Q: Which surface does this 76-residue minibinder cover on its target, cyclic pyranopterin monophosphate synthase from Alphaproteobacteria?

The target sequence is: MTSLTKKIFTHINSSGEANMVDVSHKKPNKRIAIASGSLNVSSKTLELIKGDNIEKGDIFSTARIAGIMASKKTHELIPLCHNINLDFVKVDIEVDEKMSSINVISESHTTQKTGVEMEALVACSVACLTIYDMIKSIDKKASITDIKLDFKSGGKSGTYKRR

The starting binder is: DRLDVKAKVVPNGDKYIRVTVYVKDLDDPDAEEETFIFDIKKKGKNSALAYNKGGYWIIIDYSDKNFEVYVIKDNN

A model of the two together, with the target as the first chain:
Amino acid sequence: MTSLTKKIFTHINSSGEANMVDVSHKKPNKRIAIASGSLNVSSKTLELIKGDNIEKGDIFSTARIAGIMASKKTHELIPLCHNINLDFVKVDIEVDEKMSSINVISESHTTQKTGVEMEALVACSVACLTIYDMIKSIDKKASITDIKLDFKSGGKSGTYKRR
Amino acid sequence: DRLDVKAKVVPNGDKYIRVTVYVKDLDDPDAEEETFIFDIKKKGKNSALAYNKGGYWIIIDYSDKNFEVYVIKDNN
């Protein structure tokens, strides 16, 4: 998907065929944002998470769902954000045993004219908070760090990508 | 909301799975079963993906051990 899209539109603005874009200026543009965050945890905590039973054994699934649900309510949490219709939200959670961290990555899409950076950031943040809540009894020193925007595209200012 | 939800998952090539979700709104006597098809990268991150389609939020949550589908009627 990814590589094909950039080649094709090439842009776009360059020729008569790019100017078939004239048709699209009446359509909402797709807006995409990607955010990430981390929890620093002990290696012992990571071992315990892998051994959890069914009641708490799906910490990451609970956090993924919580992040998705929170992103839909961003306008309720962030006072200056307007309610927007999201088309897609994704939350990924990965364990990095070498760095002793739990990494969360979120992605949000809309076809409305407003950006979706805050929705991705809220999804990521609430997923991190949900993980923290579920492990706090076994890792009191866990910390959430590095919540940040990694990518956005589709707005008037163009694409942003964190190096 | 009362929804009848069924799903199936099949491989789609080397890199993807195809998830087919069937939804029927049990509170609407005129509703017919709707079918939604998603091609999702089968290797890589364990993920929850939420799609806003057909008046629903369709959430596909998978890990290396589990695959679950949730459907919520979108009232907004």
């Amino acid at each position: 998907m990814t590589s094909l899209t950039k080649k094709i539109f090439t842009h776009i603005n360059s020729s008569g065929e790019a100017n078939m874009v004239d048709v699209s200026h009446k359509k909402p543009n797709k807006r995409i944002a990607i955010a990430s965050g981390s929890l620093n945890v002990s290696s012992k905590t990571l071992e315990l998470i892998k051994g959890d039973n069914i009641e708490k054994g799906d910490i990451f699934s609970t956090a993924r769902i919580a992040g998705i649900m929170a992103s839909k309510k961003t306008h309720e949490l962030i006072p200056l954000c307007h309610n927007i219709n999201l088309d897609f939200v994704k939350v990924d959670i990965e364990v990095d045993e070498k760095m002793s961290s739990i990494n969360v990555i979120s992605e949000s899409h809309t076809t409305q004219k407003t950006g979706v950076e805050m929705e991705a950031l809220v999804a990521c943040s609430v997923a991190c908070l949900t993980i923290y809540d579920m492990i706090k009894s076994i890792d009191k020193k866990a910390s959430i760090t590095d919540i940040k925007l990694d990518f956005k595209s589709g707005g008037k200012s163009g694409t942003y990508k964190r190096r | 909301d009362r929804l009848d939800v069924k799903a199936k998952v099949v491989p789609n090539g080397d890199k993807y799975i195809r998830v087919t979700v069937y939804v029927k709104d049990l509170d609407d006597p005129d509703a017919e079963e709707e079918t939604f098809i998603f091609d999702i990268k089968k290797k890589g991150k364990n993920s929850a993906l939420a799609y806003n389609k057909g008046g629903y939020w369709i959430i596909i949550d998978y890990s290396d051990k589990n695959f679950e589908v949730y459907v919520i009627k979108d009232n907004n």

A: It covers an exposed strand edge and the helix beside it. The binder's fourth strand pairs with the backbone of target D87, V89 and V91, while its fifth and sixth strands lie against the helix from target S61 to K72. Every structure and binding effect here is predicted, and none of these binders has been made or tested. Each variant is compared with its parent, the best design up to that point.

Q: Binder D61 hydrogen-bonds to target S61 and forms a salt bridge with target R64. Like binder Y70, it also touches target I65. What does D61Y/Y70W do?

A: It is predicted to impair binding severely, leaving no reliable pose. Losing the charge pair and crowding the helix with larger rings are both plausible causes.

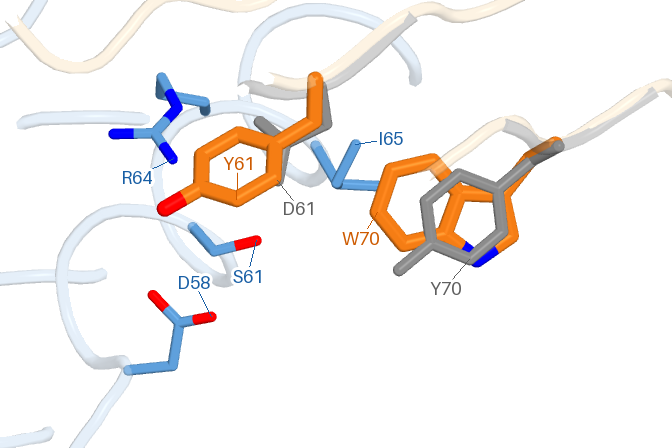
D61Y/Y70W laid onto the parent's pose near target S61, R64 and I65, with old side chains gray, new ones orange and target residues blue. Dashes in these pictures mark polar contacts in a single prediction; the description keeps to bonds found in a majority of the models.

Q: What about V9A/F67I, in the first and sixth strands, where neither residue has a steady target contact?

A: Predicted binding is stronger, and this becomes the parent. The binder shifts, but neither new residue engages the target, so direct contacts do not explain the gain.

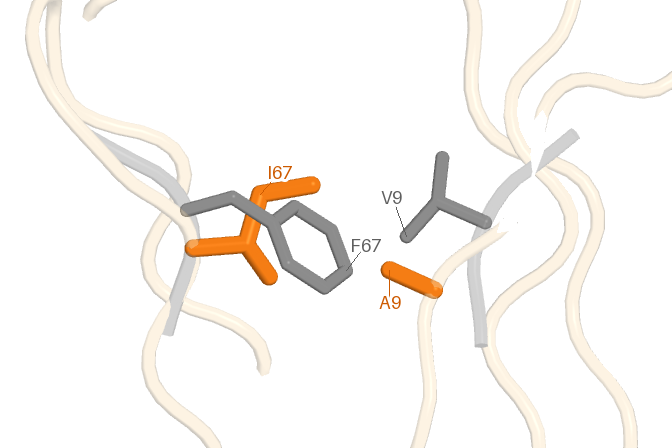
V9A/F67I, with no target residue near enough to draw.

Q: Binder I59, in the fifth strand, rests on target I68, while V69 in the sixth has no regular partner. How does I59F/V69I fare?

A: The modelled interface deteriorates sharply. F59 reaches target I68 and M69, and I69 grazes target K7 to F9. The binder moves, losing N46's backbone bond to target I93 and packing against target V89 and D87. The larger ring may pry the paired strands apart, though its effect is not isolated.

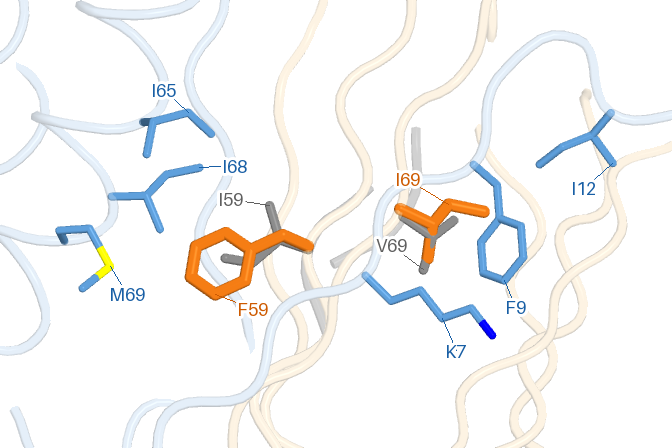
I59F/V69I near target K7, F9, I68 and M69, with the parent laid onto the new pose.

Q: Binder L49 lies against target F88 and K90, loop residue S63 brushes target S61 and R64, and V5 has no steady contact. What follows from V5A/L49V/S63A?

A: Predicted binding is weaker. V49 keeps the same partners, and A63 brushes only target R64. In a shifted pose, binder K45 gains a salt bridge to target E94, but the backbone bond to target I93 and packing on target V89 disappear, suggesting looser strand pairing.

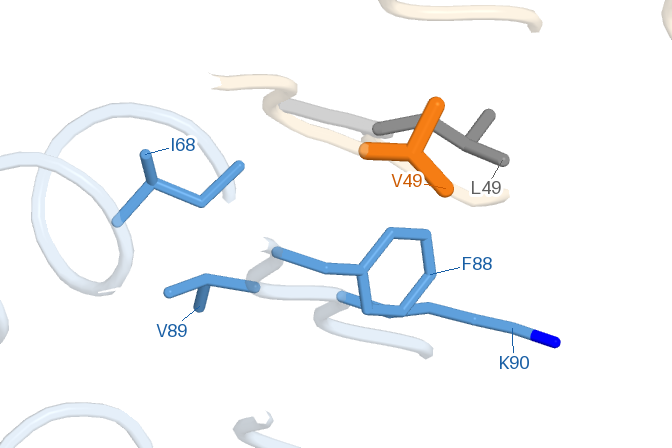
L49V beside target F88 and K90, with the parent laid onto the new pose.

Q: Binder A48 pairs with the backbone of target V91 and sits against target R64. What happens with K6Q/A48K, given that K6 has no steady contact?

A: Predicted binding is far weaker, with no dependable pose. A long, positive lysine probably fits poorly beside the target's arginine.

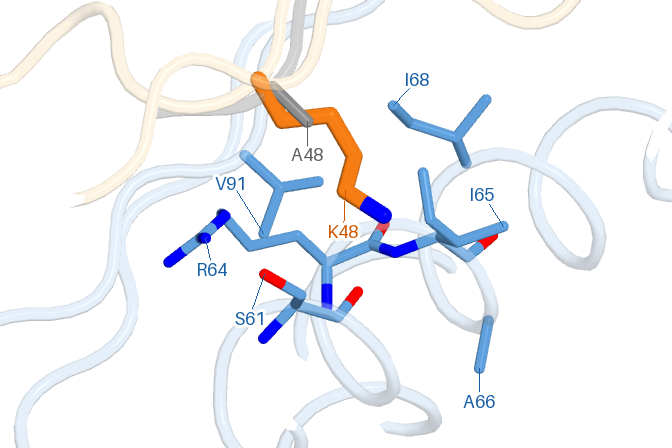
A48K laid onto the parent's pose near target R64, I68 and V91.

Q: And V69K/V71K in the sixth strand? Only V71 touches the target, lightly, at its L4.

A: This is predicted to impair binding greatly, and no clear placement emerges. Such sparse contacts explain little, but replacing hydrophobic strand residues with charges may disturb the binder's fold.

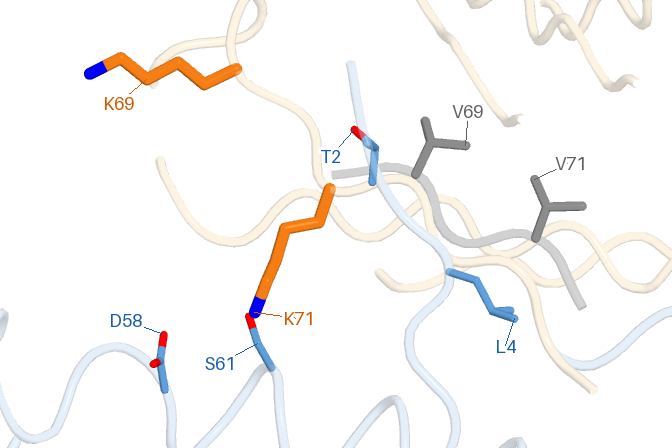
V69K/V71K laid onto the parent's pose near target T2, L4, D58 and S61.

Q: R2N/G44D changes loop residues that have no steady partners on the target. What is the result?

A: The modelled interface improves, and both mutations are carried forward. D44 forms a salt bridge with target K90, while N2 remains unengaged. As the pose adjusts, binder S47 settles against target K90 and D92, and binder W57 against target F88. The new charge pair is the likeliest contributor, although the mutations come together.

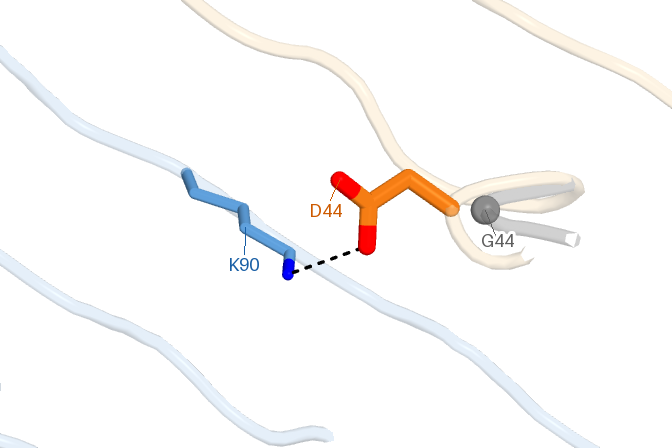
G44D beside target K90, with the previous parent laid onto the new pose.

Q: Binder Y51, on the pairing strand, leans on target F88, and S63 still skims target S61 and R64. What does Y51D/S63A do?

A: Predicted binding is much weaker, and the pose becomes uncertain. Aspartate removes an aromatic partner for target F88 and puts negative charge near target D87, either of which could hurt. S63A may also contribute.

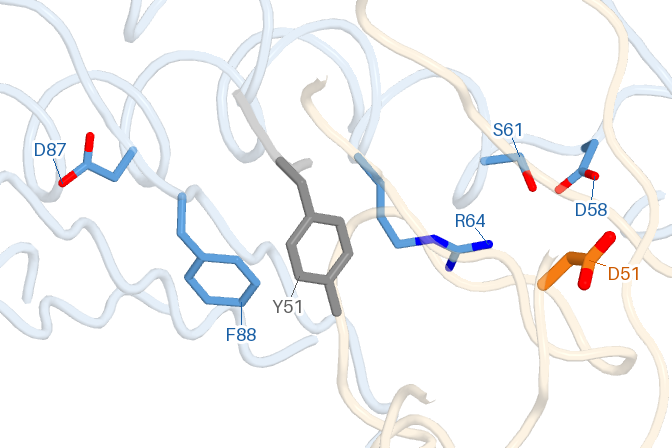
Y51D laid onto the parent's pose, with target D87 and F88 among the residues drawn.

Q: Binder A50 touches target I68 and V89 and pairs with the latter's backbone, while binder I72 meets target M69. How about A50G/I72S?

A: Predicted binding is about the same, so the parent stays. G50 keeps the backbone bond without the packing, S72 only grazes target K72, and binder D74 loses its salt bridge to that lysine. At position 50, the backbone seems to matter more than the methyl group.

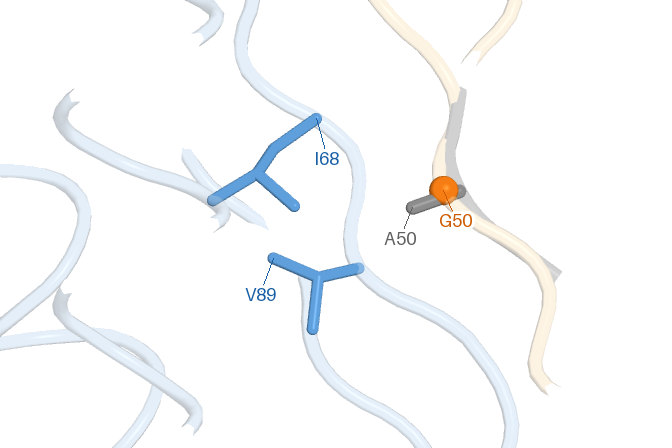
A50G beside target I68 and V89.

Q: P11I/Y51F/N75F alters the ring against target F88, plus a first-strand proline and a loop asparagine without steady contacts. Does it matter?

A: The modelled interface is about as good as before, and the variant is not kept. I11 touches target I12 and S14 and bonds to the backbone of target N13, while F75 stays free. F51 still meets target F88, suggesting that the tyrosine hydroxyl is dispensable.

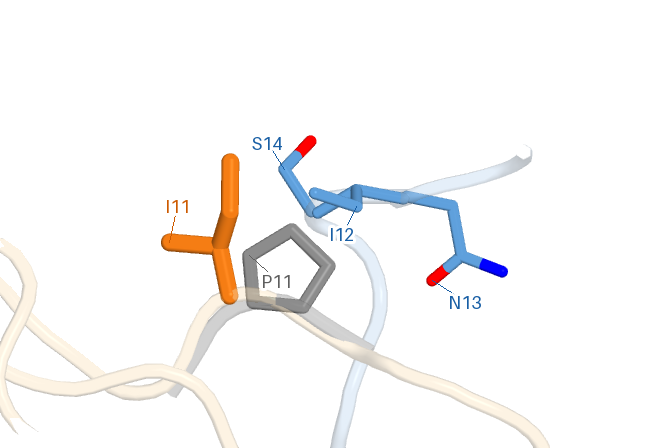
P11I beside target I12, N13 and S14.

Q: What of K8D/A50G? Binder K8, in the first strand, has no steady partner, and A50 sits against target I68 and V89.

A: Predicted binding hardly changes, and the parent stands. The pose shifts, yet G50 again holds the backbone bond to target V89, which supports the idea that the methyl is optional.

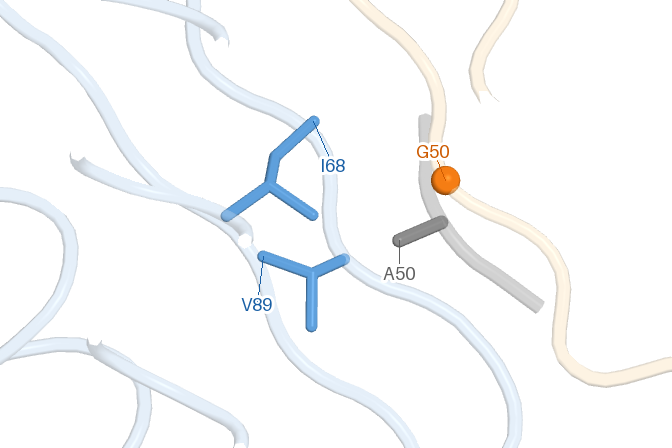
A50G near target I68 and V89.

Q: In N66G/V71T/I72Q, loop residue N66 and strand residue V71 currently lack steady contacts, while I72 rests on target M69. What happens?

A: The combination is predicted to improve binding and becomes the parent. Q72 keeps the contact with target M69 and hydrogen-bonds to target K72, which loses its salt bridge to binder D74. In the shifted pose, T71 pairs with the backbone of target T5, and binder K65 forms a salt bridge with target D58. Glutamine seems suited to a spot offering both packing and a polar partner, but the credit may be shared.

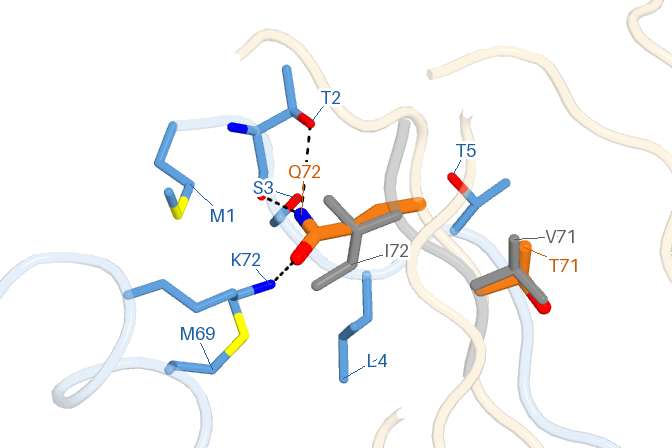
V71T/I72Q near target L4, T5, M69 and K72.

Q: In the fifth strand, W57 spans target K72, L86 and D87, and D61 holds target S61 and R64. How does W57Y/D61Q compare?

A: The modelled interface deteriorates. Y57 contacts target I68, M69 and K72, leaving L86 and D87, and binder N52 loses its bond to target L86. Q61 hydrogen-bonds to target R64 but cannot form a salt bridge. Either the smaller ring or the missing charge could be responsible.

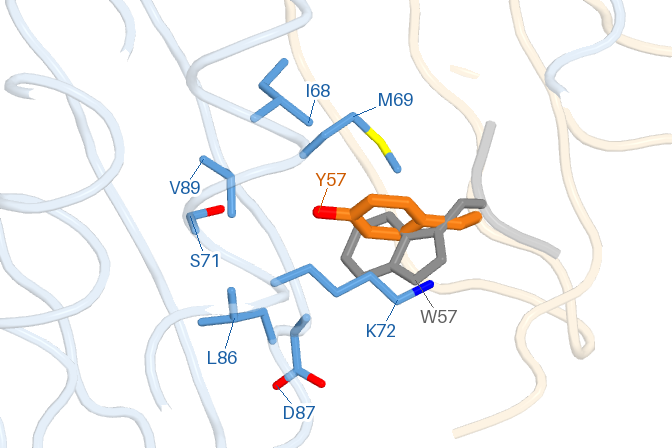
W57Y among target I68, M69, K72, L86 and D87.

Q: And Y16F/Y51L? Y16, in the second strand, has no steady contact, while Y51 lies on target F88.

A: Predicted binding is far weaker. L51 still touches target F88, but along the same strand, hydrogen bonds to target D92 and L86 vanish, as does packing on target V89. Since phenylalanine is tolerated here, an aromatic ring may help seat the strand, though Y16F could also play a part.

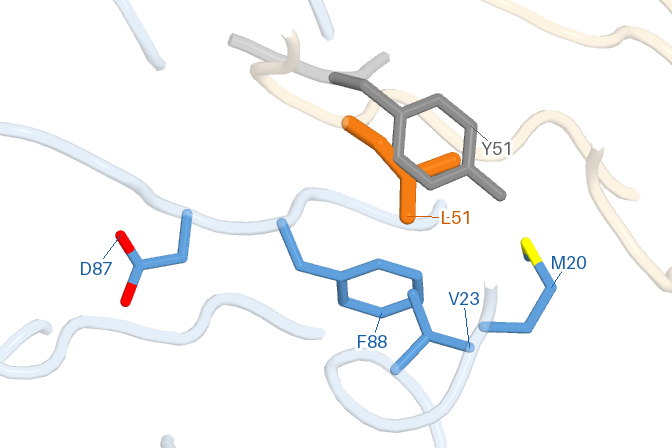
Y51L near target M20, V23, D87 and F88.

Q: I67Y/E68S/V69M replaces a stretch of the sixth strand that lightly brushes the target between its K6 and I12. What is the effect?

A: It is predicted to impair binding. The light contacts disappear, the binder shifts, and its Q72 leaves target M69. This stretch may help position the rest of the strand.

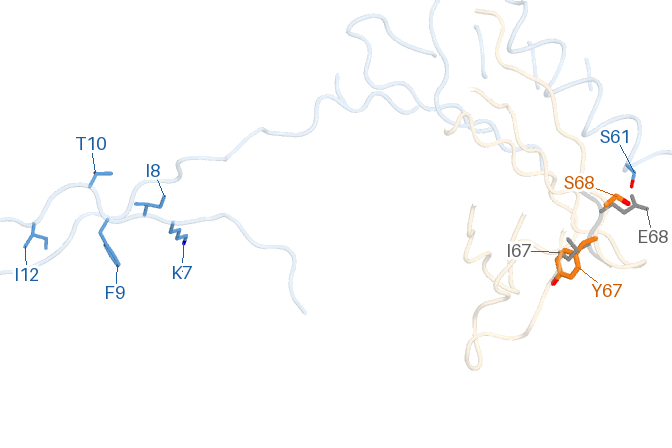
I67Y/E68S near target K7, I8, F9, T10 and I12.

Q: Binder A48 and D61 both meet target R64, through packing and charge respectively. What does A48T/D61T give?

A: Weaker predicted binding. T48 keeps the backbone bond to target V91, hydrogen-bonds to target R64 and touches target I68, but T61 scarcely reaches the arginine. The backbone bond to target I93 and the salt bridge to target D58 also go. The added contacts apparently cannot offset these losses.

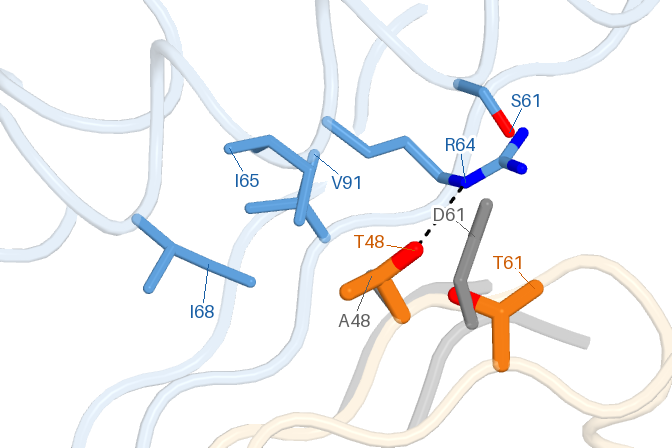
A48T/D61T near target S61, R64, I68 and V91.

Q: How about A48Q/K65Y, changing that same alanine and the loop lysine paired with target D58?

A: Predicted binding falls steeply, with no trustworthy pose. Glutamine, like lysine, may be too long for position 48, and tyrosine at 65 cannot keep the salt bridge.

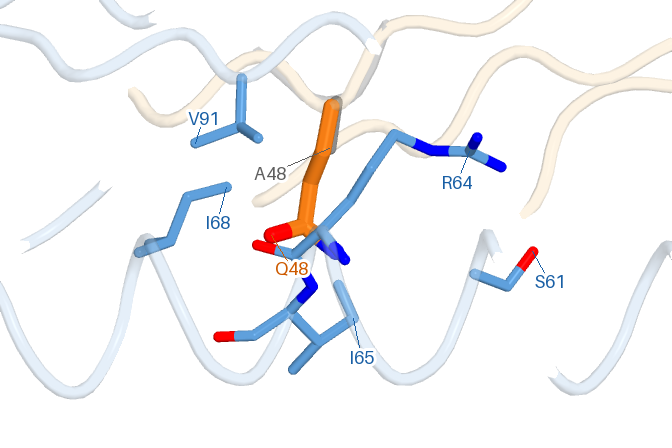
A48Q laid onto the parent's pose near target R64, I68 and V91.

Q: Binder N52 bonds to the backbones of target L86 and D87, while binder K6 has no steady contact. What does K6L/N52D do?

A: Predicted binding is essentially unchanged, so the parent remains. L6 grazes target K7, and D52 keeps the backbone pairing with target D87 despite their like charges. Binder W57 trades target D87 for I68, F88 and V89, perhaps offsetting the repulsion.

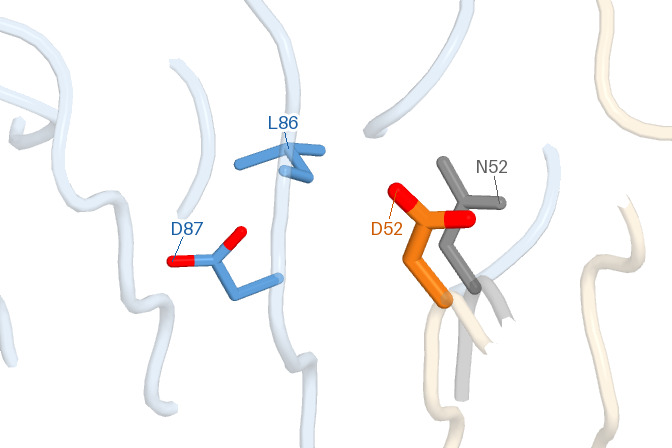
N52D beside target L86 and D87.

Q: Binder P11 now rests on target S14, and loop residue N75 has no regular partner. What about P11S/N75D?

A: The modelled interface holds level, and the mutations are not kept. S11 bonds to the backbone of target N13, as proline's lack of an amide hydrogen may have prevented, and D75 brushes target T2. These peripheral contacts seem to add little.

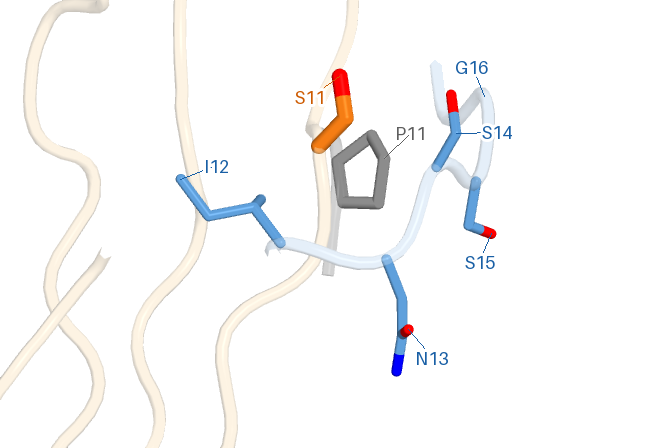
P11S near target I12, N13 and S14.

Q: Which design comes out best overall?

A: The one carrying R2N/V9A/G44D/N66G/F67I/V71T/I72Q. Its predicted binding is far stronger than the starting binder's, and its interface is modelled with confidence.

Its sequence is: DNLDVKAKAVPNGDKYIRVTVYVKDLDDPDAEEETFIFDIKKKDKNSALAYNKGGYWIIIDYSDKGIEVYTQKDNN

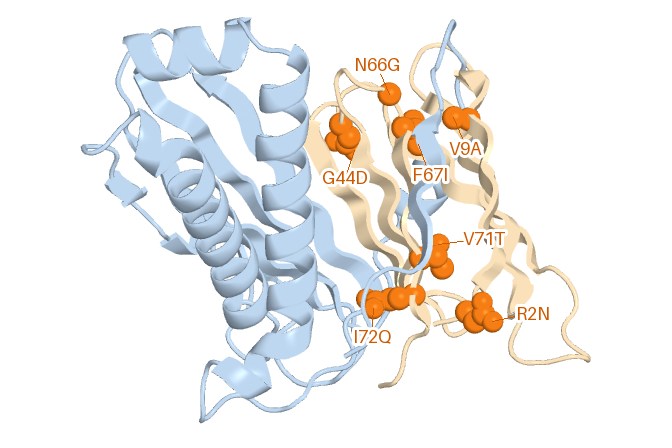
The final complex, with the target pale blue, the binder pale orange and side chains that differ from the start as orange spheres.

Q: What does this target want from a binder?

A: The predictions favor a strand, binder residues 46 to 52, paired along the target's edge from D87 to I93. It does best with a small residue at 48, leucine at 49, alanine or glycine at 50, and an aromatic ring at 51 against target F88. Over the helix, they favor binder W57 and I59 for packing and aspartate at 61 for target S61 and R64. Around the rim, the best design matches D44 to target K90, K65 to target D58, and Q72 to target M69 and K72, with T71 pairing to the backbone of target T5.

Because the mutations come in groups, these preferences are inferences. With that caution, the predictions argue against long side chains at 48, losing the ring at 51, extra bulk at 59, removing the charge at 61, and lysines at 69 and 71.